# Side-chain substitutions in a nanobody against a heptose bisphosphate phosphatase

The binding site on D,D-heptose 1,7-bisphosphate phosphatase from Deltaproteobacteria poses a mixed chemical problem. Hydrophobic and charged side chains sit together on a helix, next to a loop and a strand with exposed backbone. A binder must cover the nonpolar surface while compensating the polar groups for the water they lose.

Target sequence: MKKTNKRAVFLDRDGTINVEVGYLARPEDFVLIDGAAEAIRLLNDAGFAVIVVSNQSGVARGYFTEEDVMKVNDKMLFELNVKGAFVDAVYYCPHHPDFGSGEYGVDCDCRKPKAGMVKKAEEEFGVSIDGSFVVGDHKGDIELGKNIGAKTVLLLSGHGAEEAEKLKAEGIVPDHTCEDLLSAVKYILGS

Starting nanobody (VHH), 123 residues: QVQLQESGGGLVQAGGSLRLSCAASERTSDFYVMGWFRQAPGREREFLAQINWLLGTAYYAESVKDRTTISRDNAKNTVYLEMNNLNADDTGIYFCAAVRRLTWLTVGNADYWGQGTQVTVSS

Computed backbone of the complex, before any changes:
Amino acid sequence: MKKTNKRAVFLDRDGTINVEVGYLARPEDFVLIDGAAEAIRLLNDAGFAVIVVSNQSGVARGYFTEEDVMKVNDKMLFELNVKGAFVDAVYYCPHHPDFGSGEYGVDCDCRKPKAGMVKKAEEEFGVSIDGSFVVGDHKGDIELGKNIGAKTVLLLSGHGAEEAEKLKAEGIVPDHTCEDLLSAVKYILGS
Amino acid sequence: QVQLQESGGGLVQAGGSLRLSCAASERTSDFYVMGWFRQAPGREREFLAQINWLLGTAYYAESVKDRTTISRDNAKNTVYLEMNNLNADDTGIYFCAAVRRLTWLTVGNADYWGQGTQVTVSS
């Protein structure tokens, strides 16, 4: 694994890269959000490591399997590649402490806002958290960014409008809020 | 230490077919994908195809998808490339590659490379 020392952008998947459909399980249901591939390509061109970190509690809930998660992630990587964009690595958490049984019904270290997936990316890629960003449509993405000392961008796509109200109620302020990933990347590149 | 070894290259007539093999020296169960690239004389290495090792799902470069098949034999730790209707532009060195992490296989992110096998297409 090549260590880069690059700044990173940690992206949520559902509602950030692809249209939110609730527990996306099949690759044929995967649809890129308009502008998402362009946004990722701009990050690629600017020298950021682009790393997907997603909670996939549907595995713990029994709605789909880890194999299903891999099929959807394969489709994402293919669709991005067709549009000239790439993601440097994909991590996901299949666990949930309240929903599931056996190996998935655990209070793991990888479920956002815990930092386990980011720590794994640091170990495997050597990315710099200083100057890095966490981007997503959920409160957990903002909390993850705060927990690791990265800058935070809340997207209003997907669940973001609802999540913005939760953050406001808790006094948690993202570094930036915008409509979609392309807008977020324009902010990141202007920083 | 994993080693990848290509075989099946050589001289092929225009309009003919090639079938290449790539054997891994050790168990490949932790690979995400294996795939094939080629390098024509004086050109950069180009992606041809990849196959998800666990799932068997294959993806192809648009320029060759009509006449190319990638397949695998997990028991033999071997990936295959078949390409039909060859022409002079298919001349080059064909390389096998693999990556462990969940990413698209590229020249820059491959963890393992074979040494390559020459394919020469004659008229």
């Amino acid at each position: 694994m090549k260590k880069t020392n690059k700044r990173a952008v940690f992206l949520d998947r559902d509602g950030t890269i692809n249209v939110e459909v609730g527990y996306l399980a099949r690759p044929e249901d995967f649809v890129l959000i308009d502008g998402a591939a362009e946004a990722i390509r701009l990050l690629n061109d600017a020298g950021f490591a682009v790393i997907v970190v997603s909670n996939q509690s549907g595995v713990a809930r029994g709605y789909f399997t880890e194999e299903d998660v891999m099929k959807v992630n394969d489709k994402m990587l293919f669709e991005l590649n067709v549009k000239g964009a790439f993601v440097d690595a994909v991590y996901y958490c299949p666990h949930h402490p309240d929903f599931g049984s056996g190996e998935y019904g655990v209070d793991c270290d990888c479920r956002k806002p815990k930092a386990g997936m980011v720590k794994k990316a640091e170990e495997e890629f050597g990315v710099s958290i200083d100057g890095s960003f966490v981007v997503g449509d959920h409160k957990g993405d903002i909390e993850l960014g705060k927990n690791i000392g990265a800058k935070t961008v809340l997207l209003l796509s997907g669940h973001g409008a609802e999540e913005a109200e939760k953050l406001k109620a808790e006094g948690i302020v993202p570094d930036h809020t915008c409509e979609d990933l392309l807008s977020a990347v324009k902010y990141i590149l202007g920083s | 230490q994993v080693q990848l070894q290509e075989s099946g290259g050589g001289l092929v007539q225009a309009g003919g077919s090639l079938r290449l093999s790539c054997a891994a020296s050790e168990r490949t169960s932790d690979f995400y994908v294996m795939g094939w690239f080629r390098q024509a004389p004086g050109r950069e290495r180009e992606f041809l195809a990849q196959i998800n090792w666990l799932l068997g799902t294959a993806y192809y470069a648009e320029s060759v998808k009509d006449r190319t098949t990638i397949s695998r034999d997990n028991a033999k730790n071997t990936v295959y490339l078949e390409m039909n209707n060859l022409n002079a532009d298919d001349t080059g060195i064909y390389f096998c590659a693999a990556v462990r992490r969940l990413t698209w296989l590229t020249v820059g992110n491959a963890d393992y490379w074979g040494q390559g096998t020459q394919v020469t297409v004659s008229s």

Residues are numbered sequentially along each chain, not by an antibody convention. All structures and effects on binding are computed, and none is measured experimentally. Each variant is compared with the parent sequence, the best design at that point, and replaces it only if predicted to bind better.

## 1. V33Y and Y59H

Binder Val33 in CDR1 has no persistent target contact, while Tyr59 in CDR2 rests against target Phe78. With V33Y and Y59H, predicted binding improves, and this variant becomes the parent sequence.

Both new side chains hydrogen-bond to target Asp74 on the helix. Tyr33 also lies against target Asp74 and Leu77, and His59 keeps the Phe78 contact. Binder Tyr32 shifts its hydrogen bonding from the Asp74 side chain to the helix backbone. Better pairing of the carboxylate probably helps, although neither substitution can be credited alone.

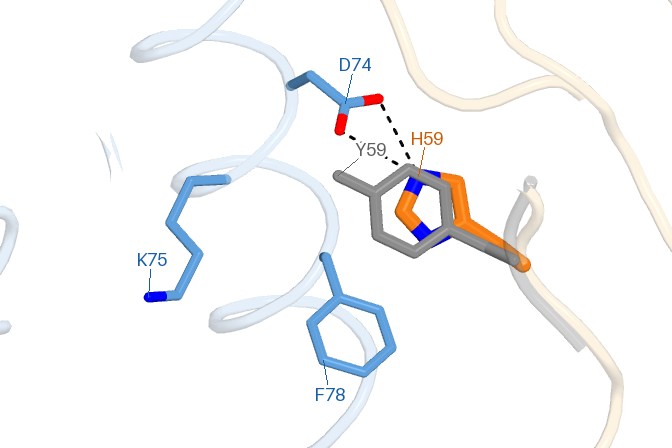
Y59H near target Asp74, Lys75 and Phe78, with the old side chain in gray, the new one in orange and target residues in blue. These views use one predicted model apiece and draw its polar contacts as dashes; the text follows the consensus of the predictions, so the two can differ.

## 2. T103F

Binder Thr103 in CDR3 hydrogen-bonds to the backbone of target loop residues Val87 and Asp88. T103F amounts to a large loss in predicted binding.

The complex cannot be modelled reliably, so the new contacts are unknown. Phenylalanine lacks a hydroxyl for backbone bonding and may also be too bulky here.

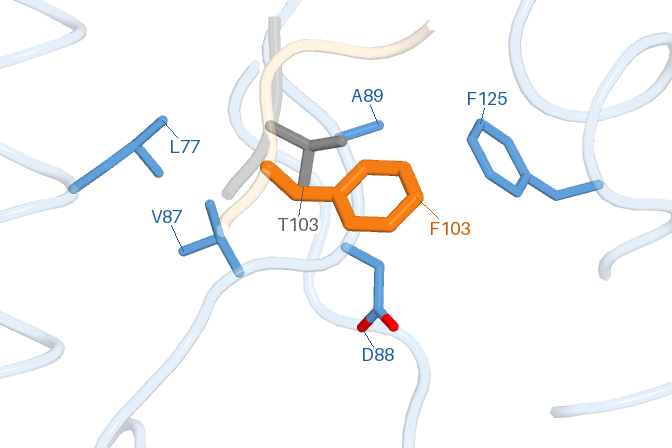
T103F beside target Val87, Asp88 and Ala89.

## 3. L55H

Binder Leu55 in CDR2 lies across target Glu67, Met70 and Lys71. In predicted binding, the L55H variant underperforms the parent sequence by a wide margin.

His55 keeps those contacts and hydrogen-bonds to target Asp74. However, binder His59 loses its bond to Asp74, and binder Tyr32 switches from that residue's backbone to its side chain. The added donor appears to disturb an existing network.

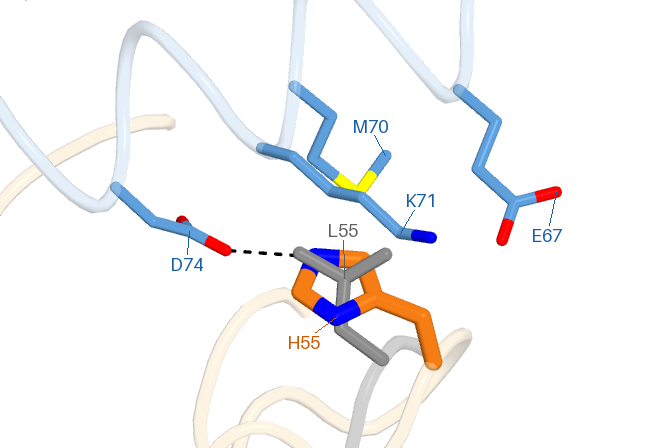
L55H with target Glu67, Met70, Lys71 and Asp74.

## 4. H59Y and T103V

Binder His59 bonds to target Asp74 and touches Phe78, while binder Thr103 bonds to the target loop backbone. The variant with H59Y and T103V is predicted to bind worse and is dropped.

Tyr59 keeps only the Phe78 contact, and Val103 touches target Asp88 and Ala89 without hydrogen bonding. The backbone bond between binder Leu102 and target Val90 also disappears. Valine resembles threonine in shape, so lost hydrogen bonds are a likelier cause than crowding, but the two substitutions are not separated.

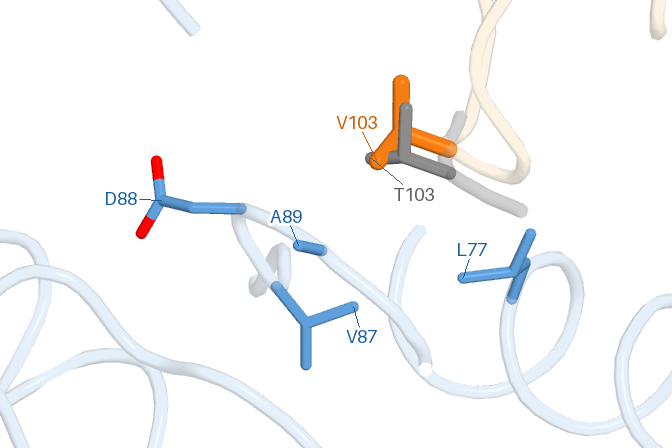
T103V next to target Val87, Asp88 and Ala89.

## 5. L55N

L55N places a small amide where binder Leu55 covers target Glu67, Met70 and Lys71. The prediction is that this variant binds much worse.

Asn55 gives up that packing and bonds to target Asp74. Binder His59 loses its Asp74 bond, and binder Tyr32 loses its bonds to the helix backbone. As with histidine, a polar side chain at position 55 seems to compete for the carboxylate.

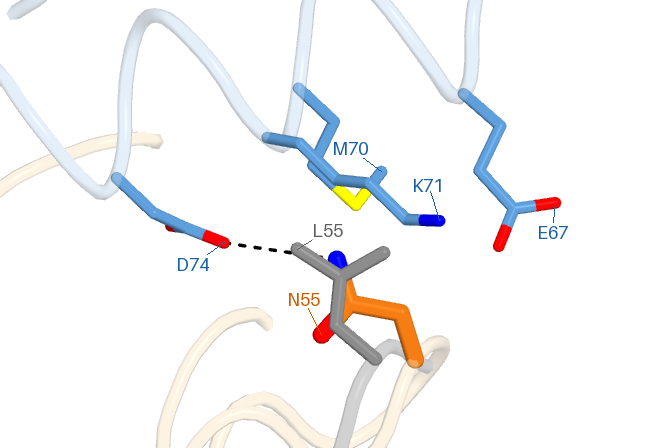
L55N among target Glu67, Met70, Lys71 and Asp74.

## 6. N109D

Binder Asn109 in CDR3 makes no lasting contact with the target. N109D is expected to weaken binding greatly.

Asp109 sits close to target Asp88. The side chain hardly changes in size, so repulsion between the negative charges is the likely cause.

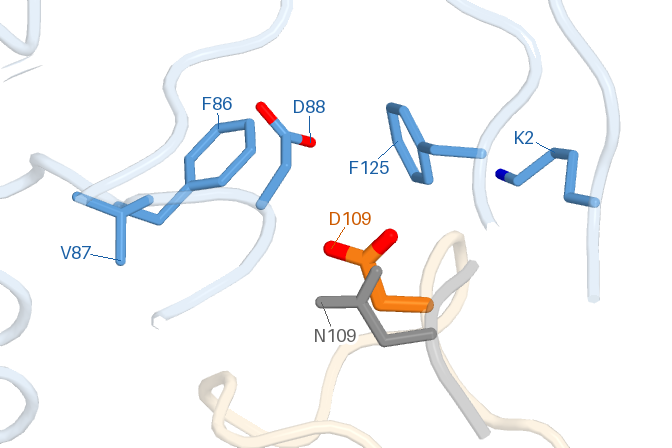
N109D near target Lys2, Phe86 and Asp88.

## 7. Y32M and W104Q

Binder Tyr32 touches target Met70 and bonds to the backbone of Met70 and Asp74. Binder Trp104 in CDR3 covers target Leu77, Phe78 and Asn81. With Y32M and W104Q, predicted binding deteriorates sharply.

Met32 still touches Met70 but cannot make the hydroxyl's bonds, and Gln104 reaches only Asn81. Uncovering hydrophobic helix surface plausibly adds to the cost of those lost bonds, though each substitution's share is unknown.

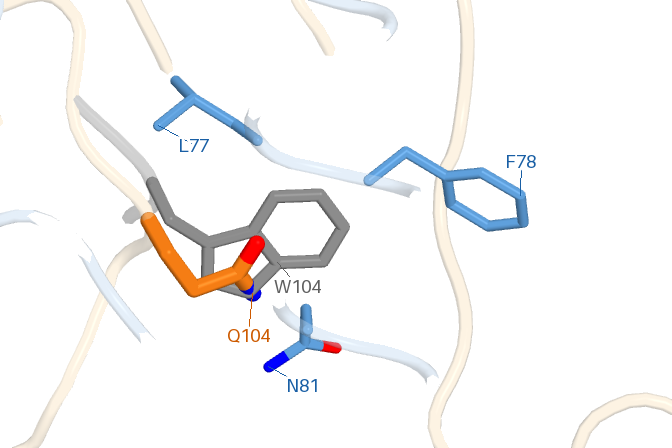
W104Q against target Leu77, Phe78 and Asn81.

## 8. T103V and W104T

Binder Thr103 holds the target loop backbone, and its neighbor Trp104 spans target Leu77, Phe78 and Asn81. Together, T103V and W104T represent a severe loss in predicted binding.

No dependable bound arrangement emerges. Removing a hydroxyl and a broad aromatic ring together may leave CDR3 poorly anchored.

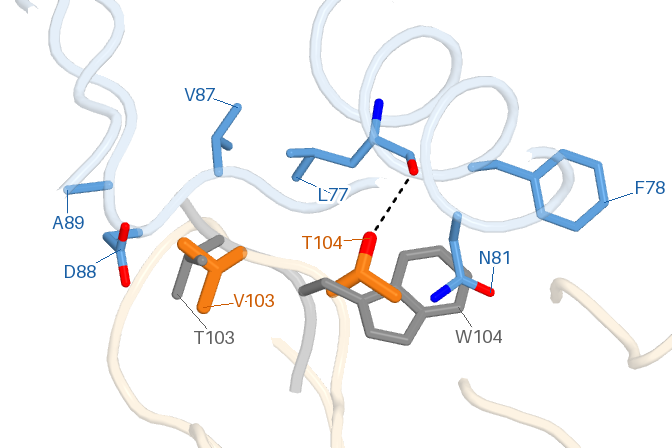
T103V and W104T with target Leu77, Phe78, Asn81, Val87 and Asp88.

## 9. L102M

Binder Leu102 in CDR3 forms a backbone-to-backbone hydrogen bond with target Val90 and contacts Val90 and Tyr92 on the strand. The L102M variant outperforms the parent sequence in predicted binding and is carried forward.

Met102 preserves the backbone bond and touches target Asn73 and Val90. Its flexible, unbranched side chain may fit better between helix and strand.

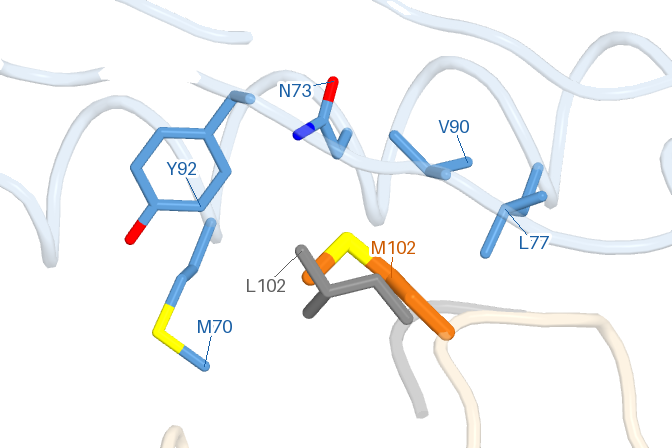
L102M among target Asn73, Leu77, Val90 and Tyr92.

## 10. L55D and N109Y

Binder Leu55 sits on target Glu67, Met70 and Lys71, while binder Asn109 only grazes target Phe86. The variant with L55D and N109Y is set aside, with weaker predicted binding.

Tyr109 contacts target Phe86, Asp88 and Phe125 and hydrogen-bonds to Asp88, but Asp55 retains only Lys71. Lost packing and a new charge near the acidic helix residues may outweigh any benefit from the tyrosine.

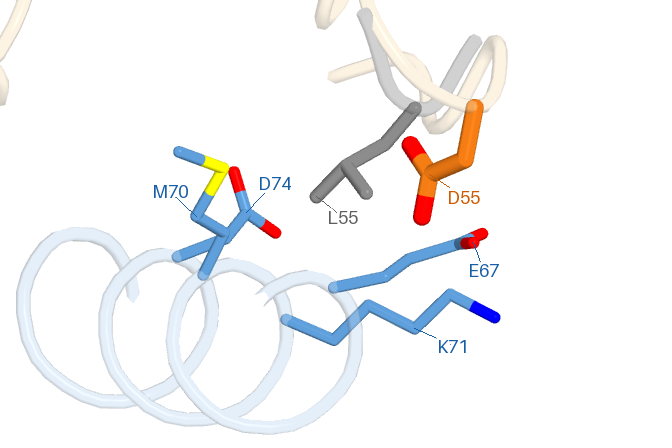
L55D beside target Glu67, Met70, Lys71 and Asp74.

## 11. L55N and T103H

L55N changes the binder leucine lying over target Glu67, Met70 and Lys71, and T103H changes the threonine bonded to the backbone of target Val87. The computed result is much weaker binding.

The nanobody's placement is too uncertain to assign contacts. L55N is already strongly unfavorable alone in variant 5, so the effect of His103 cannot be judged.

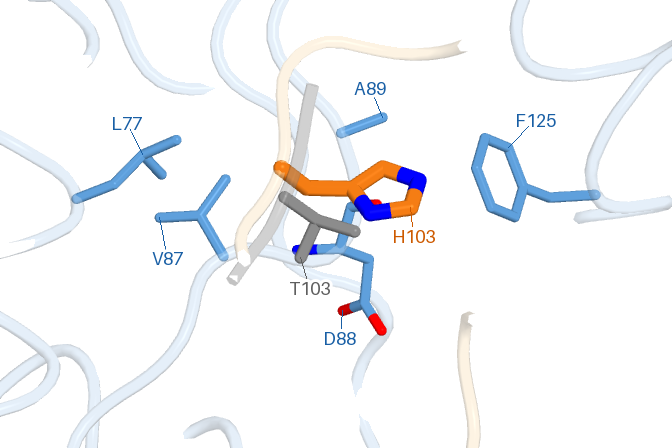
T103H near target Val87, Asp88 and Ala89.

## 12. Y33I and M102L

Binder Tyr33 bonds to target Asp74 and lies against Asp74 and Leu77. Binder Met102 touches target Asn73 and Val90 and pairs with the Val90 backbone. Y33I with M102L is expected to weaken binding substantially.

Leu102 keeps these interactions and adds target Leu77, whereas Ile33 makes no stable contact and binder Asn52 loses its bond to Asp74. Removing the tyrosine probably matters, but the variant also reverses the favorable L102M substitution.

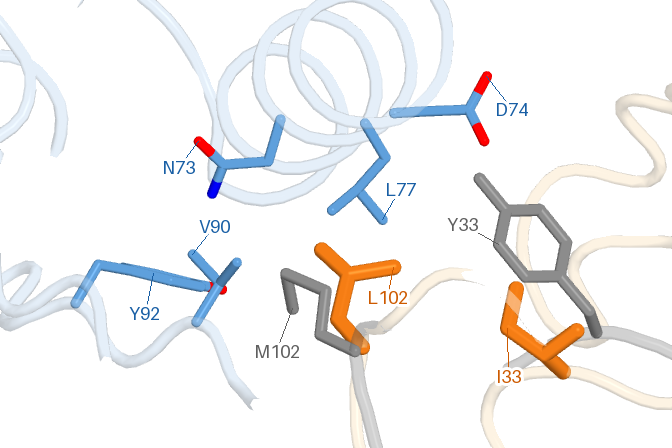
M102L and Y33I with target Asn73, Asp74, Leu77 and Val90.

## 13. Y33L

Y33L alone replaces the binder tyrosine that engages target Asp74 and Leu77. Relative to the parent sequence, predicted binding deteriorates steeply.

Leu33 does not hold on to the target, and binder Asn52 and Thr57 both lose their interactions with Asp74. Hydrophobicity alone seems insufficient here. Tyrosine probably supplies both the reach and the hydroxyl that organize the surrounding contacts.

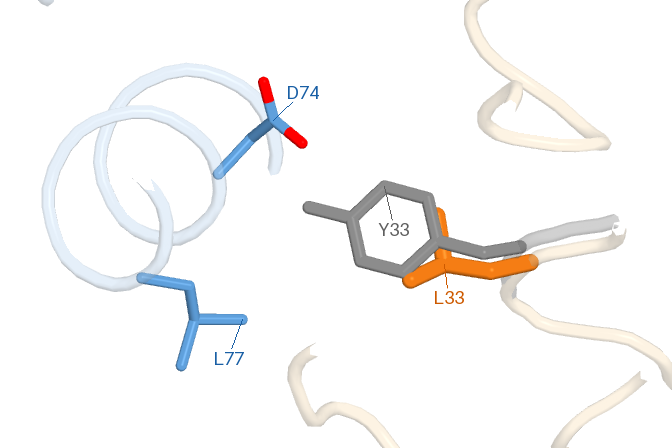
Y33L next to target Asp74 and Leu77.

## 14. T57I and T106S

Binder Thr57 in CDR2 touches target Asp74, while Thr106 in CDR3 has no consistent target contact. The variant with T57I and T106S is predicted to bind better and is kept as the parent sequence.

Ile57 still touches Asp74, and Ser106 remains without a steady partner. The contacts do not explain the gain or show which substitution provides it.

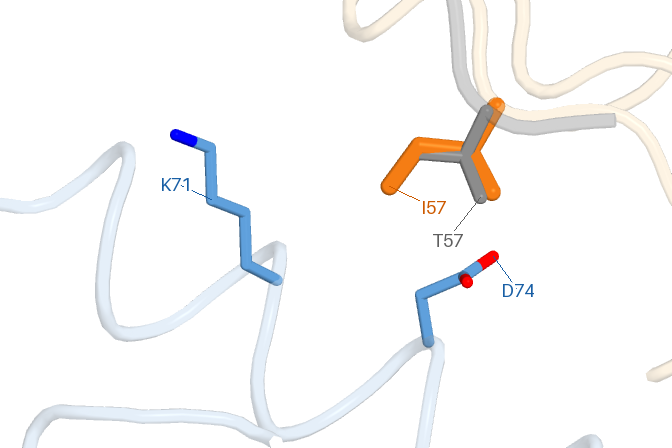
T57I beside target Lys71 and Asp74.

## 15. N52W and R101Q

Binder Asn52 in CDR2 bonds to target Asp74. Binder Arg101 in CDR3 bonds to the backbone of target Asp88 and leans on Phe125. With N52W and R101Q, the modelled variant binds worse.

Trp52 trades the hydrogen bond for contact with target Met70, Lys71 and Asp74, while binder Leu54, Leu55 and Ile57 lose helix contacts. Gln101 keeps Phe125 but bonds to target Glu124 instead of Asp88. The tryptophan may crowd its neighbors, although either lost bond could also contribute.

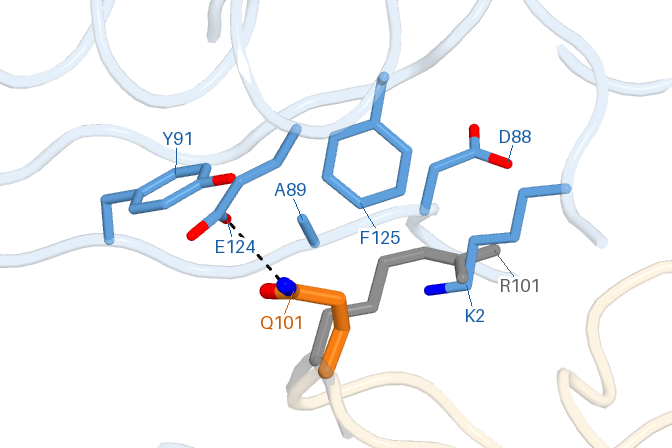
R101Q with target Asp88, Glu124 and Phe125.

## 16. L54S and G108A

Binder Leu54 in CDR2 contacts target Met70, and the backbone of Gly108 in CDR3 bonds to target Lys2. L54S with G108A is expected to leave binding about the same, and the parent sequence is retained.

Ser54 and Ala108 only brush their respective partners. These interactions appear to contribute little, unless opposing effects cancel.

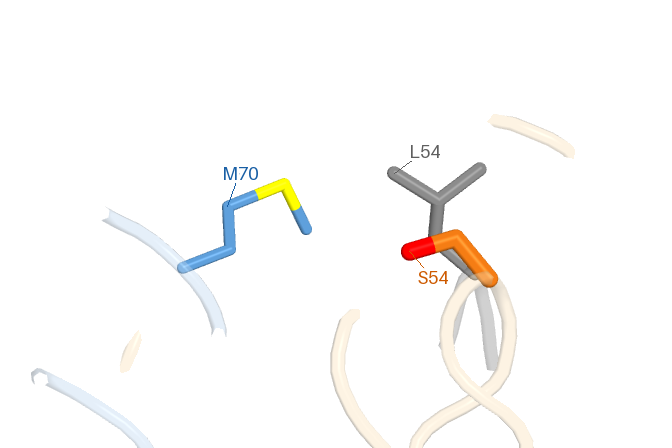
L54S near target Met70.

## 17. Y32I and H59V

In the current parent sequence, binder Tyr32 rests on target Leu77, and binder His59 bonds to target Asp74 and touches Phe78. With Y32I and H59V, predicted binding falls sharply.

Ile32 has no sustained target contact, and Val59 keeps Phe78 but cannot bond to Asp74. Binder Ile57 also loses contact with Asp74. The shorter aliphatic side chains probably lack the necessary reach or polarity, though their effects are not separated.

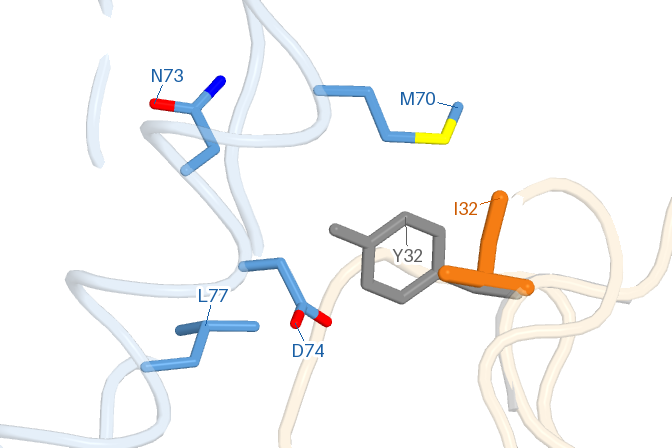
Y32I with target Met70, Asn73, Asp74 and Leu77.

## 18. T103R and N109K

Binder Thr103 bonds to the backbone of target Val87, and binder Asn109 makes only glancing contact with target Phe86 and Asp88. T103R with N109K counts as a loss in predicted binding.

Lys109 touches Phe86 and forms a salt bridge with Asp88, while Arg103 lies against Asp88 without the Val87 bond. Binder Arg101 exchanges its Asp88 backbone bond for a salt bridge with target Glu124. The new charge pairs apparently fail to repay the lost backbone bonds.

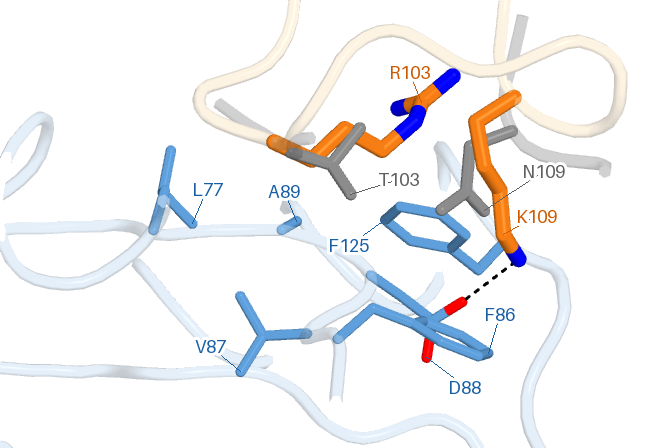
T103R and N109K near target Phe86, Val87, Asp88 and Phe125.

## The resulting design

The best design is variant 14, which carries V33Y, T57I, Y59H, L102M and T106S. It is predicted to bind far better than the starting nanobody, and its interface is modelled with confidence.

Final sequence: QVQLQESGGGLVQAGGSLRLSCAASERTSDFYYMGWFRQAPGREREFLAQINWLLGIAHYAESVKDRTTISRDNAKNTVYLEMNNLNADDTGIYFCAAVRRMTWLSVGNADYWGQGTQVTVSS

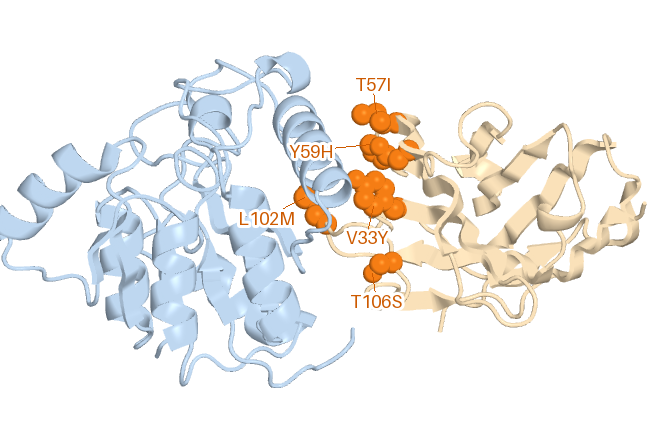
The whole final complex, with the target in pale blue, the binder in pale orange and side chains that differ from the start as orange spheres.

## What the target favors

On the helix, the predictions favor a specific set of hydrogen bonds to target Asp74, supplied by binder Tyr33, Asn52 and His59, with nonpolar packing around them. Binder Leu55 covers target Glu67, Met70 and Lys71, and binder Tyr32 and Trp104 provide aromatic cover for target Leu77, with the tryptophan extending to Phe78 and Asn81. The evidence is most direct for binder positions 33 and 55, which are changed individually. Binder Ile57 and Ser106 are favored as a pair.

Along the loop and strand, the predictions favor bonds to the target backbone, from binder Arg101, Met102 and Thr103 to target Asp88, Val90 and Val87, respectively. A flexible hydrophobic side chain suits position 102, and a small hydroxyl-bearing one suits position 103. Binder positions 54 and 108 appear more tolerant.

The predictions disfavor polar residues at binder position 55, aliphatic replacements for Tyr33, bulk or loss of the hydroxyl at 103, and a negative charge at 109 beside target Asp88. An added hydrogen bond or salt bridge is not expected to help when it displaces the interactions already holding the helix or loop.